# An antibody Fv against a Treponema DsrE/DsrF-like protein

The starting design is an antibody Fv that sits across helices and an adjoining loop of its target, a DsrE/DsrF-like family protein from Treponema. Every structure and outcome here is computed, and none rests on a binding measurement.

Target: MHYKVLFRIEKFNLIDKLKHKITNYKRYCEELGDTAEIEVVFAGDVVKYFESLENDFTDSGLDIALCHNALTGQNMPDINYKNIRTVRAGIGEIISRKAEGFIEYTIE

Starting design: VH: QVQLVQSGAEVKKPGASVKVSCKASGYTFTSWDMHWVRQAPGQGLEWMGYIDLEDGDTKYNEKFRGKATMTSDTSASTAYMELSSLRSDDTAVYYCARDGESDRVLGYWGQGTTVTVSS VL: DIVMTQSPSTLSASVGDRVTITCKASQDILSYLAWYQQKPGKAPKLLISDATTLQSGVPSRFSGSGSGTEFTLTISSLQPDDFATYFCQQNMSEPLTFGQGTKLEIK

The predicted pose of the binder on its target:
């Protein structure tokens, strides 16, 4: 099977949980012979993680979407760099991707 | 309602091992991570790590990697923490603790298990 | 690792006093801070999460404030039940780390 998965995260302190869930999901897919297209939407104080672009998500092969309003809330500029893009609204991105067949998984 | 009841005090000699149990009740055991926290006599609190009780995955504070092993028995609603190759500086009170409403904030604590390591 | 430093280490006070305990983080932890109370021979008890959120069953004389790197626990009118050791803890990143504790003693 091929899946389209969108991970949603809002809180900075859930970054390691997010990494853990992605790694486990990729391993699960590999064990079953499945493939997945993975996007991560950052919508909350978690965007502070991208104050440095030298991080585990840069050049990761994941589609990384940062919410503009969340960046503004952290006094950060929009970021469009490599696999990292800024989206106007996190909820709008999520709705559009679900209409394309993405399954949302919220990290909480 | 939420209760964490730990096994009793242990006295061990250096080089031995000890396994502390933490039996949970009053909630769905597998829905919450279980943390372990150490407190040496007259000292502060040290986070040792947690076990994700849904899938059994563990995360250790690097200080305790190789010293502590966290496991569970979901059918018994019980988490375990084993300490190996005990030394006198492993003497401490060991707590199990569950997250409260805020993730990685420890809302519910066991009564503690005193482990004494002496020759 | 994020180092949490509490001050003072020991505080002597009388019933009815307003007391303040300070916790400083070695880096910005936003509002990811909790406060615990511990009495001798007992497990810690969670008082405050998210820097300011009072836990259910905790008396309203306890309050928390701060964000970023400096945080304060305040007891507005000290009661006999409040003599204990208090710990702050950051929950922003692993390893989770605690302050060294503040022992609140009766004067």

Numbering is sequential along each chain. Binder residues carry H: (heavy) or L: (light), and target residues have no prefix.

On the heavy side, H:Asp52 forms a salt bridge with Lys21, H:Asp57 hydrogen-bonds to His20 and Asn24, and H:Asp103 meets the loop at Asn13 and Leu14. On the light side, L:Tyr32, L:Asn91 and L:Met92 gather around Phe12 and Asn13, while L:Asp28 pairs with Lys48. Each variant is built on and compared with the reference, the best design so far.

## H:K59R

H:Lys59 in CDR-H2 only grazes Asp16. What does arginine do here?

The variant scores about level with the reference, which stays. Arginine rests against His20, apparently adding little.

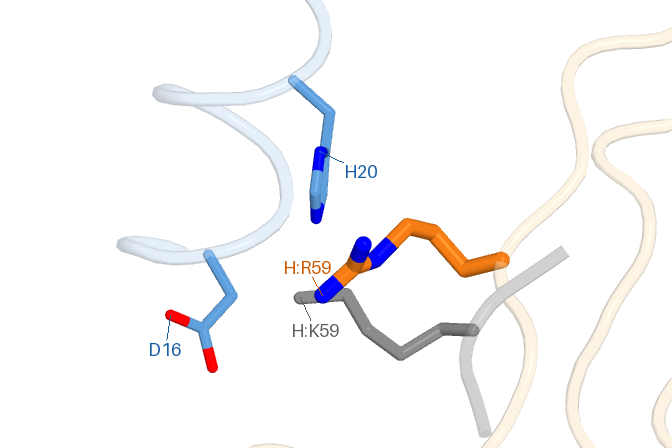
H:K59R with Asp16 and His20, showing the old side chain in gray, the new in orange and target residues in blue. Here and below, any dashes link polar atoms that lie close in one sampled model; the text follows the consensus of the predictions, so the two can differ.

## L:Y32W

L:Tyr32 in CDR-L1 lies against Phe12, Asn13 and Asp45, hydrogen-bonding to Asp45 and the Phe12 backbone. How does tryptophan compare?

It scores far below the reference, and the complex cannot be modelled reliably. The larger ring lacks the hydroxyl and probably cannot reproduce those bonds.

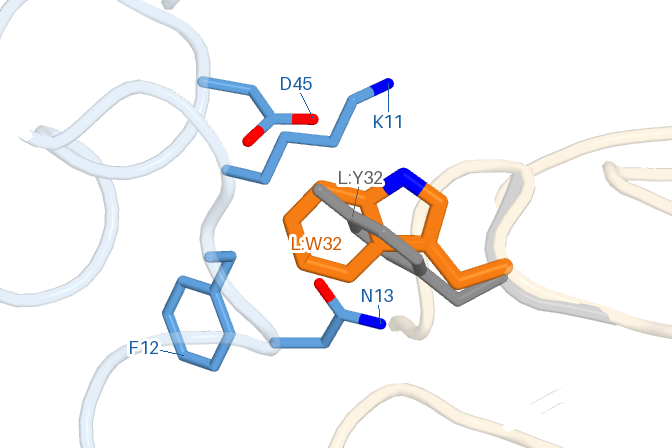
L:Y32W laid onto the reference pose, with Lys11, Phe12, Asn13 and Asp45.

## L:Y32R

Given that L:Tyr32 bonds to the acidic Asp45, can a positive arginine take its place?

Predicted binding is far weaker, with no dependable placement. Opposite charge alone seems no substitute for tyrosine's geometry.

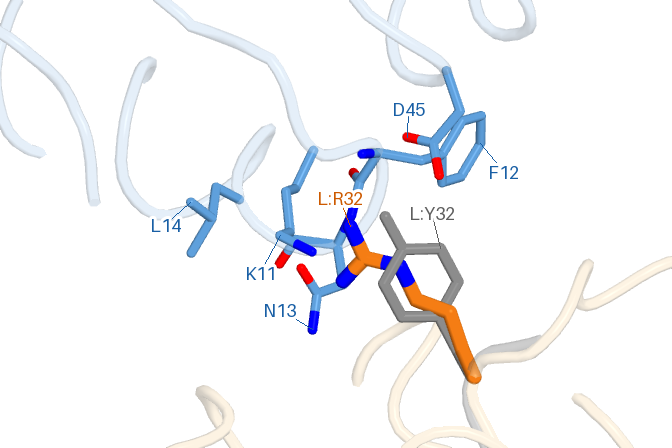
L:Y32R laid onto the reference pose, with Lys11, Phe12, Asn13, Leu14 and Asp45.

## L:Y32H and L:M92F

L:Tyr32 and CDR-L3's L:Met92 both touch Phe12. What if they become histidine and phenylalanine?

The modelled interaction gets much weaker, and the pose is uncertain. Histidine may be too short to reach tyrosine's partners, though the two replacements cannot be judged separately.

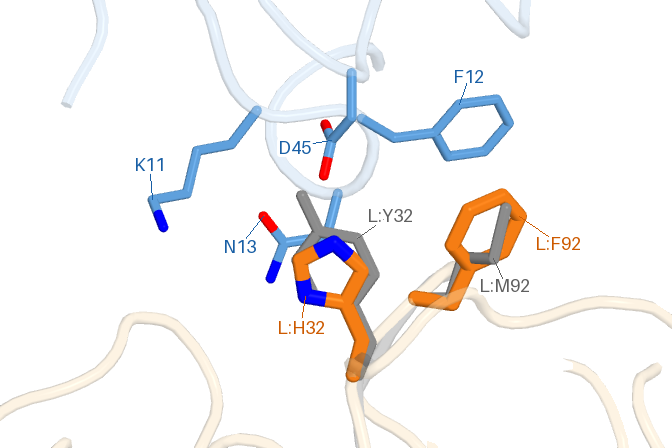
L:Y32H and L:M92F laid onto the reference pose, with Lys11, Phe12, Asn13 and Asp45.

## L:Y32N

Can asparagine's amide supply the bonds that L:Tyr32 makes to Phe12 and Asp45?

This variant falls far below the reference and has no trustworthy pose. Asparagine is polar, but likely lacks the reach and the packing surface.

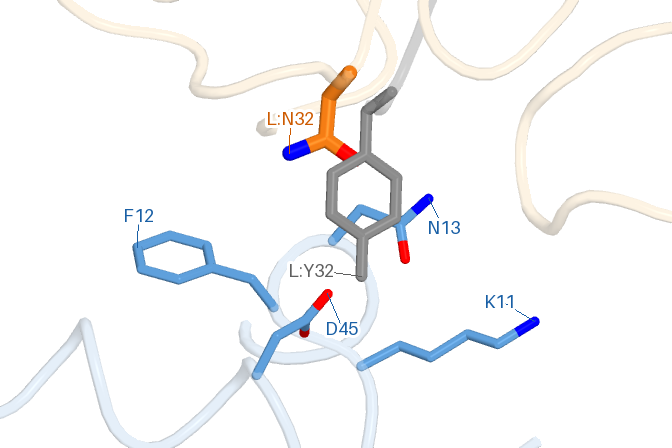
L:Y32N with Lys11, Phe12, Asn13 and Asp45.

## L:Y32L

How does hydrophobic leucine fare where L:Tyr32 leans on Phe12?

It is predicted to bind far more weakly, and its contacts are unresolved. Leucine's side chain cannot hydrogen-bond, a plausible cause. The starting design remains the reference.

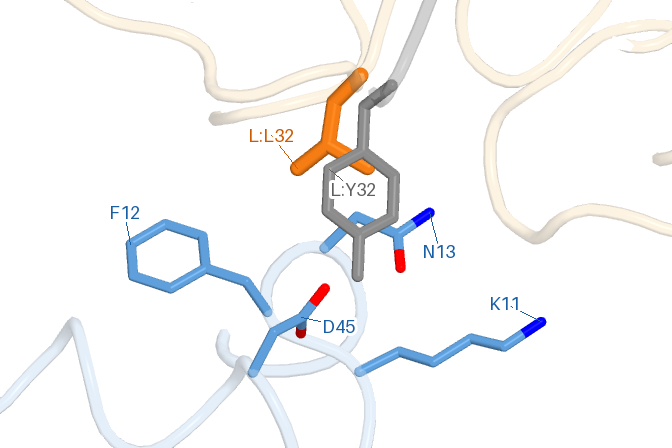
L:Y32L with Lys11, Phe12, Asn13 and Asp45.

## L:S93T and L:E94S

In CDR-L3, L:Ser93 makes no lasting target contact, and L:Glu94 sits near the similarly charged Asp16. What follows from threonine and serine, respectively?

The modelled interaction gets stronger, and both replacements enter the reference. L:Thr93 touches Phe12, L:Ser94 has no regular partner, and H:Lys59 gains a salt bridge with Asp16. Relief of charge repulsion is a likely reason, but the added packing may also contribute.

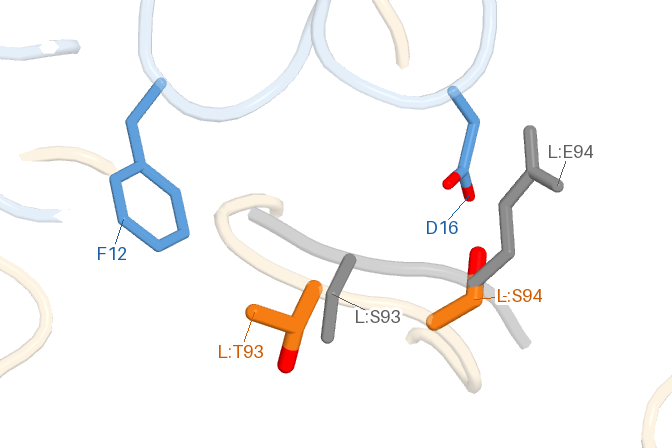
L:S93T and L:E94S with Phe12 and Asp16.

## H:W32K

H:Trp32 in CDR-H1 has no persistent contact with the target. Does changing it to lysine matter?

The variant scores above the reference and replaces it. Lysine does not engage the target either, so the contacts leave this gain unexplained.

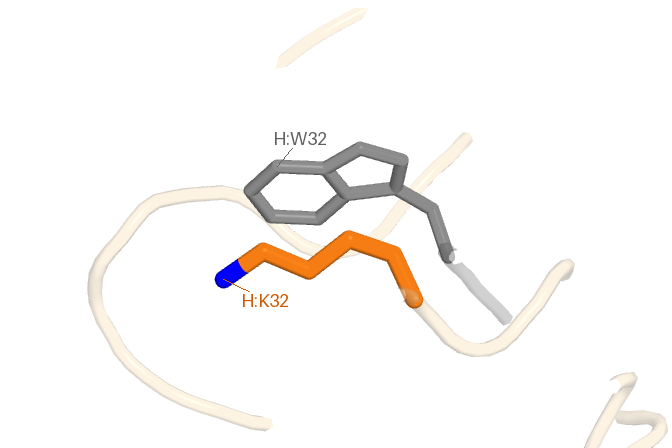
H:W32K, with no target residue near enough to draw.

## L:L30R

L:Leu30 in CDR-L1 rests against Asp45 and Lys48. How does arginine suit these oppositely charged neighbours?

Predicted binding weakens, so leucine stays. Arginine lies against Lys48, bringing like charges together, and the L:Asp28 salt bridge to Lys48 disappears. These costs seem to outweigh a new salt bridge from H:Asp33 to Lys17 and a hydrogen bond from H:Glu54 to Tyr105.

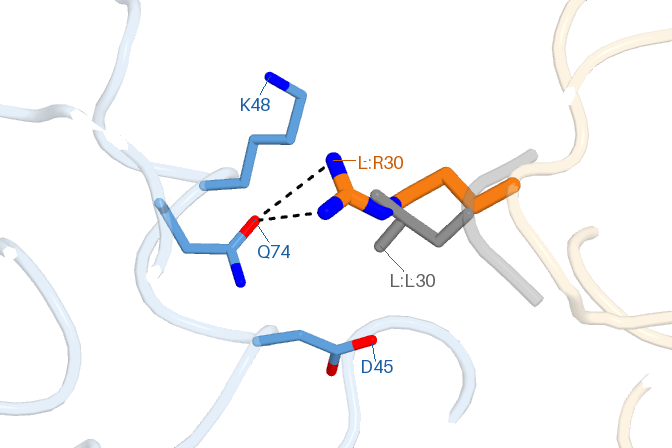
L:L30R with Asp45, Lys48 and Gln74.

## L:Y32F

Phenylalanine keeps the ring of L:Tyr32 without the hydroxyl that bonds to Phe12 and Asp45. What is the effect?

The variant scores far below the reference. The ring still contacts Phe12, Asn13 and Asp45, and now Lys11, but both hydrogen bonds are gone. This points to the hydroxyl as the key feature missing from every replacement here.

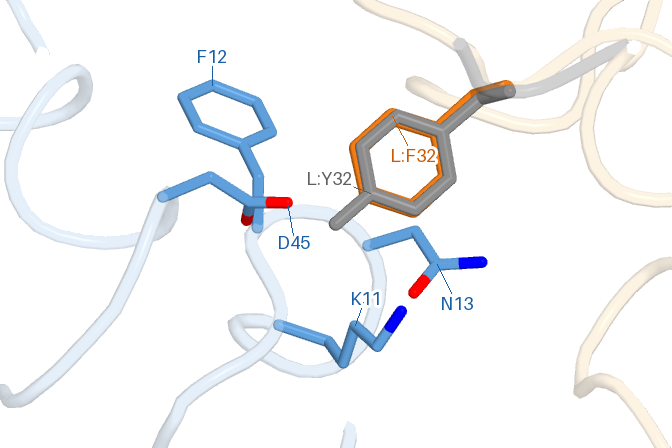
L:Y32F with Lys11, Phe12, Asn13 and Asp45.

## L:Y32R on the updated reference

L:Tyr32 still links Phe12 and Asp45. How does arginine fare with L:S93T, L:E94S and H:W32K present?

Again the modelled interaction gets far weaker, without a reliable pose. The gains elsewhere apparently do not make tyrosine dispensable.

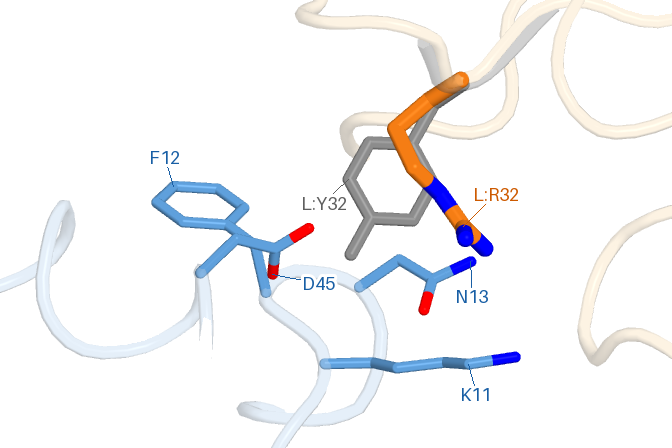
L:Y32R laid onto the updated reference pose, with Lys11, Phe12, Asn13 and Asp45.

## H:D103E

H:Asp103 in CDR-H3 touches Leu14 and makes a backbone hydrogen bond to Asn13. What does the longer glutamate change?

Predicted binding is essentially unchanged, and aspartate stays. Glutamate keeps both contacts and also reaches Glu108. A backbone bond may be fairly indifferent to this extra length.

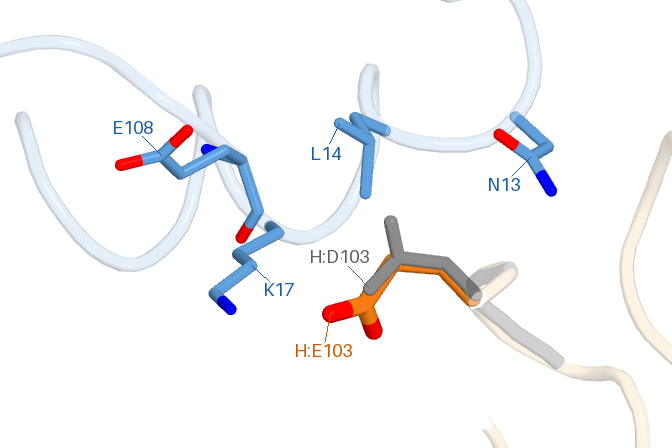
H:D103E with Asn13, Leu14, Lys17 and Glu108.

## H:D103T and L:M92D

H:Asp103 meets Asn13 and Leu14, while L:Met92 now lies against both Phe12 and Lys48. What happens with threonine and aspartate, respectively?

The pair scores far below the reference. H:Thr103 keeps Leu14 but loses the Asn13 bond, and L:Asp92 only brushes Phe12 and Asn13. Either the lost bond or the lost hydrophobic packing could be responsible. Links from H:Asp33 to Lys17 and H:Glu54 to Tyr105 appear without making up the difference.

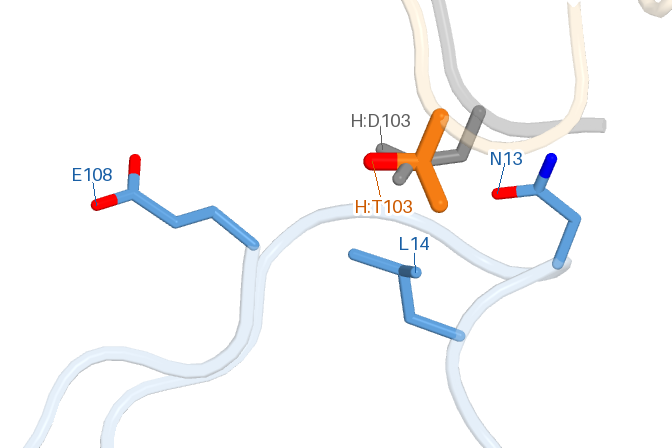
H:D103T with Asn13, Leu14 and Glu108.

## H:D103L and L:N91S

H:Asp103 and CDR-L3's L:Asn91 each make a backbone hydrogen bond to Asn13. How do leucine and serine perform in their places?

The variant is predicted to bind more weakly and is set aside. Both bonds survive, and H:Leu103 touches Leu14 and Glu108, so the contacts do not reveal the cause.

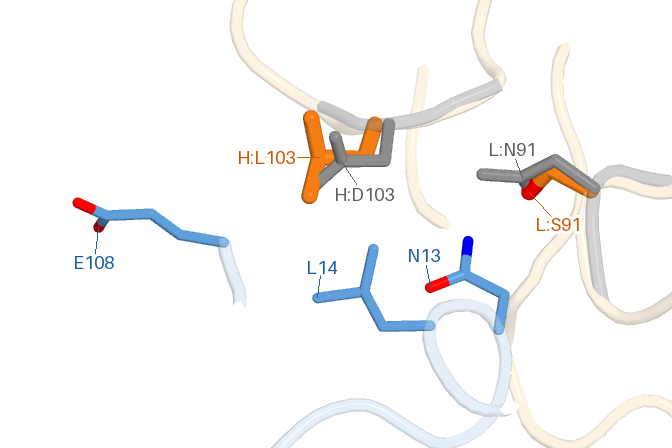
H:D103L and L:N91S with Asn13, Leu14 and Glu108.

## H:D52E

H:Asp52 in CDR-H2 pairs with Lys21 on a target helix. What does glutamate do with the same charge and a longer reach?

The modelled interaction gets stronger, making this the reference. H:Glu52 trades the Lys21 bridge for contact with Lys17 and His20, including a hydrogen bond to His20. Nearby, H:Asp33 gains a salt bridge with Lys17, H:Asp57 settles against His20, and H:Lys59 against Asp16. The extra methylene may let the heavy chain fit the helix more closely.

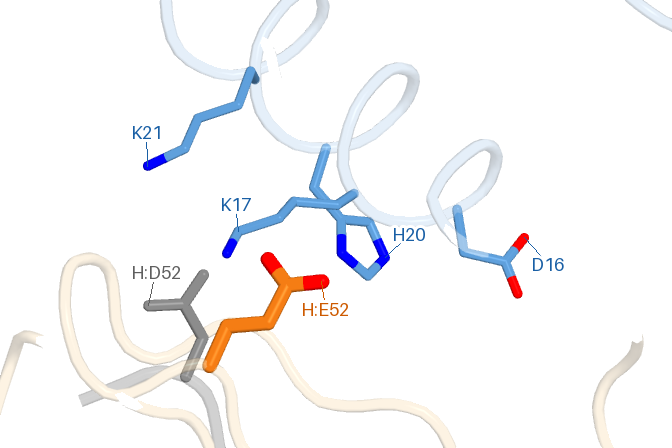
H:D52E with Asp16, Lys17, His20 and Lys21.

## L:L30F and L:Y32F

L:Leu30 contacts Asp45 and Lys48, beside the hydrogen bonds of L:Tyr32. What if both become phenylalanine?

The variant scores far below the reference and cannot be placed with confidence. Losing the hydroxyl was already very costly alone, so the effect of L:L30F remains unclear.

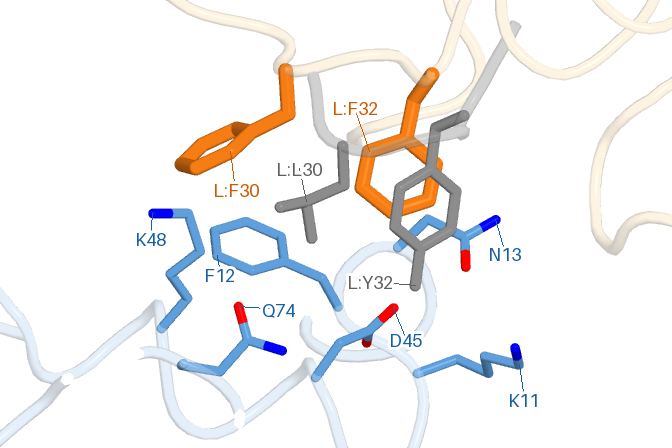
L:L30F and L:Y32F with Lys11, Phe12, Asn13, Asp45, Lys48 and Gln74.

## The final design and what the target favors

The best design carries H:W32K, H:D52E, L:S93T and L:E94S. It scores far above the start, with a confidently modelled interface.

Final design: VH: QVQLVQSGAEVKKPGASVKVSCKASGYTFTSKDMHWVRQAPGQGLEWMGYIELEDGDTKYNEKFRGKATMTSDTSASTAYMELSSLRSDDTAVYYCARDGESDRVLGYWGQGTTVTVSS VL: DIVMTQSPSTLSASVGDRVTITCKASQDILSYLAWYQQKPGKAPKLLISDATTLQSGVPSRFSGSGSGTEFTLTISSLQPDDFATYFCQQNMTSPLTFGQGTKLEIK

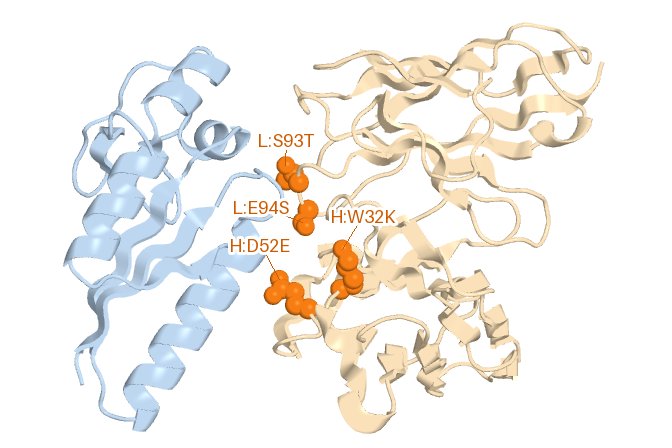
The final complex, with the target pale blue, the binder pale orange and side chains that differ from the start as orange spheres.

Above all, the predictions favor tyrosine at L:32, with its ring against the Phe12–Asn13 loop and its hydroxyl bonded to Asp45 and the Phe12 backbone. Around it, they favor keeping hydrophobic L:Leu30 and L:Met92, and acidic L:Asp28 opposite Lys48. Asn13 takes backbone bonds from L:Asn91 and H:Asp103, where glutamate also serves, and touches H:Arg104.

Along the helix, the favored surface is mostly acidic. H:Asp33 pairs with Lys17, H:Glu52 bonds to His20, H:Glu54 and H:Asp55 pair with Lys21, and H:Asp55 and H:Asp57 bond to Asn24. The acidic Asp16 instead takes a positive partner, H:Lys59. Lysine is also preferred to tryptophan at H:32, for no visible reason.

The predictions argue against replacing L:Tyr32, even with phenylalanine, and suggest avoiding like charges: a positive residue at L:30 beside Lys48, and probably an acid at L:94 beside Asp16.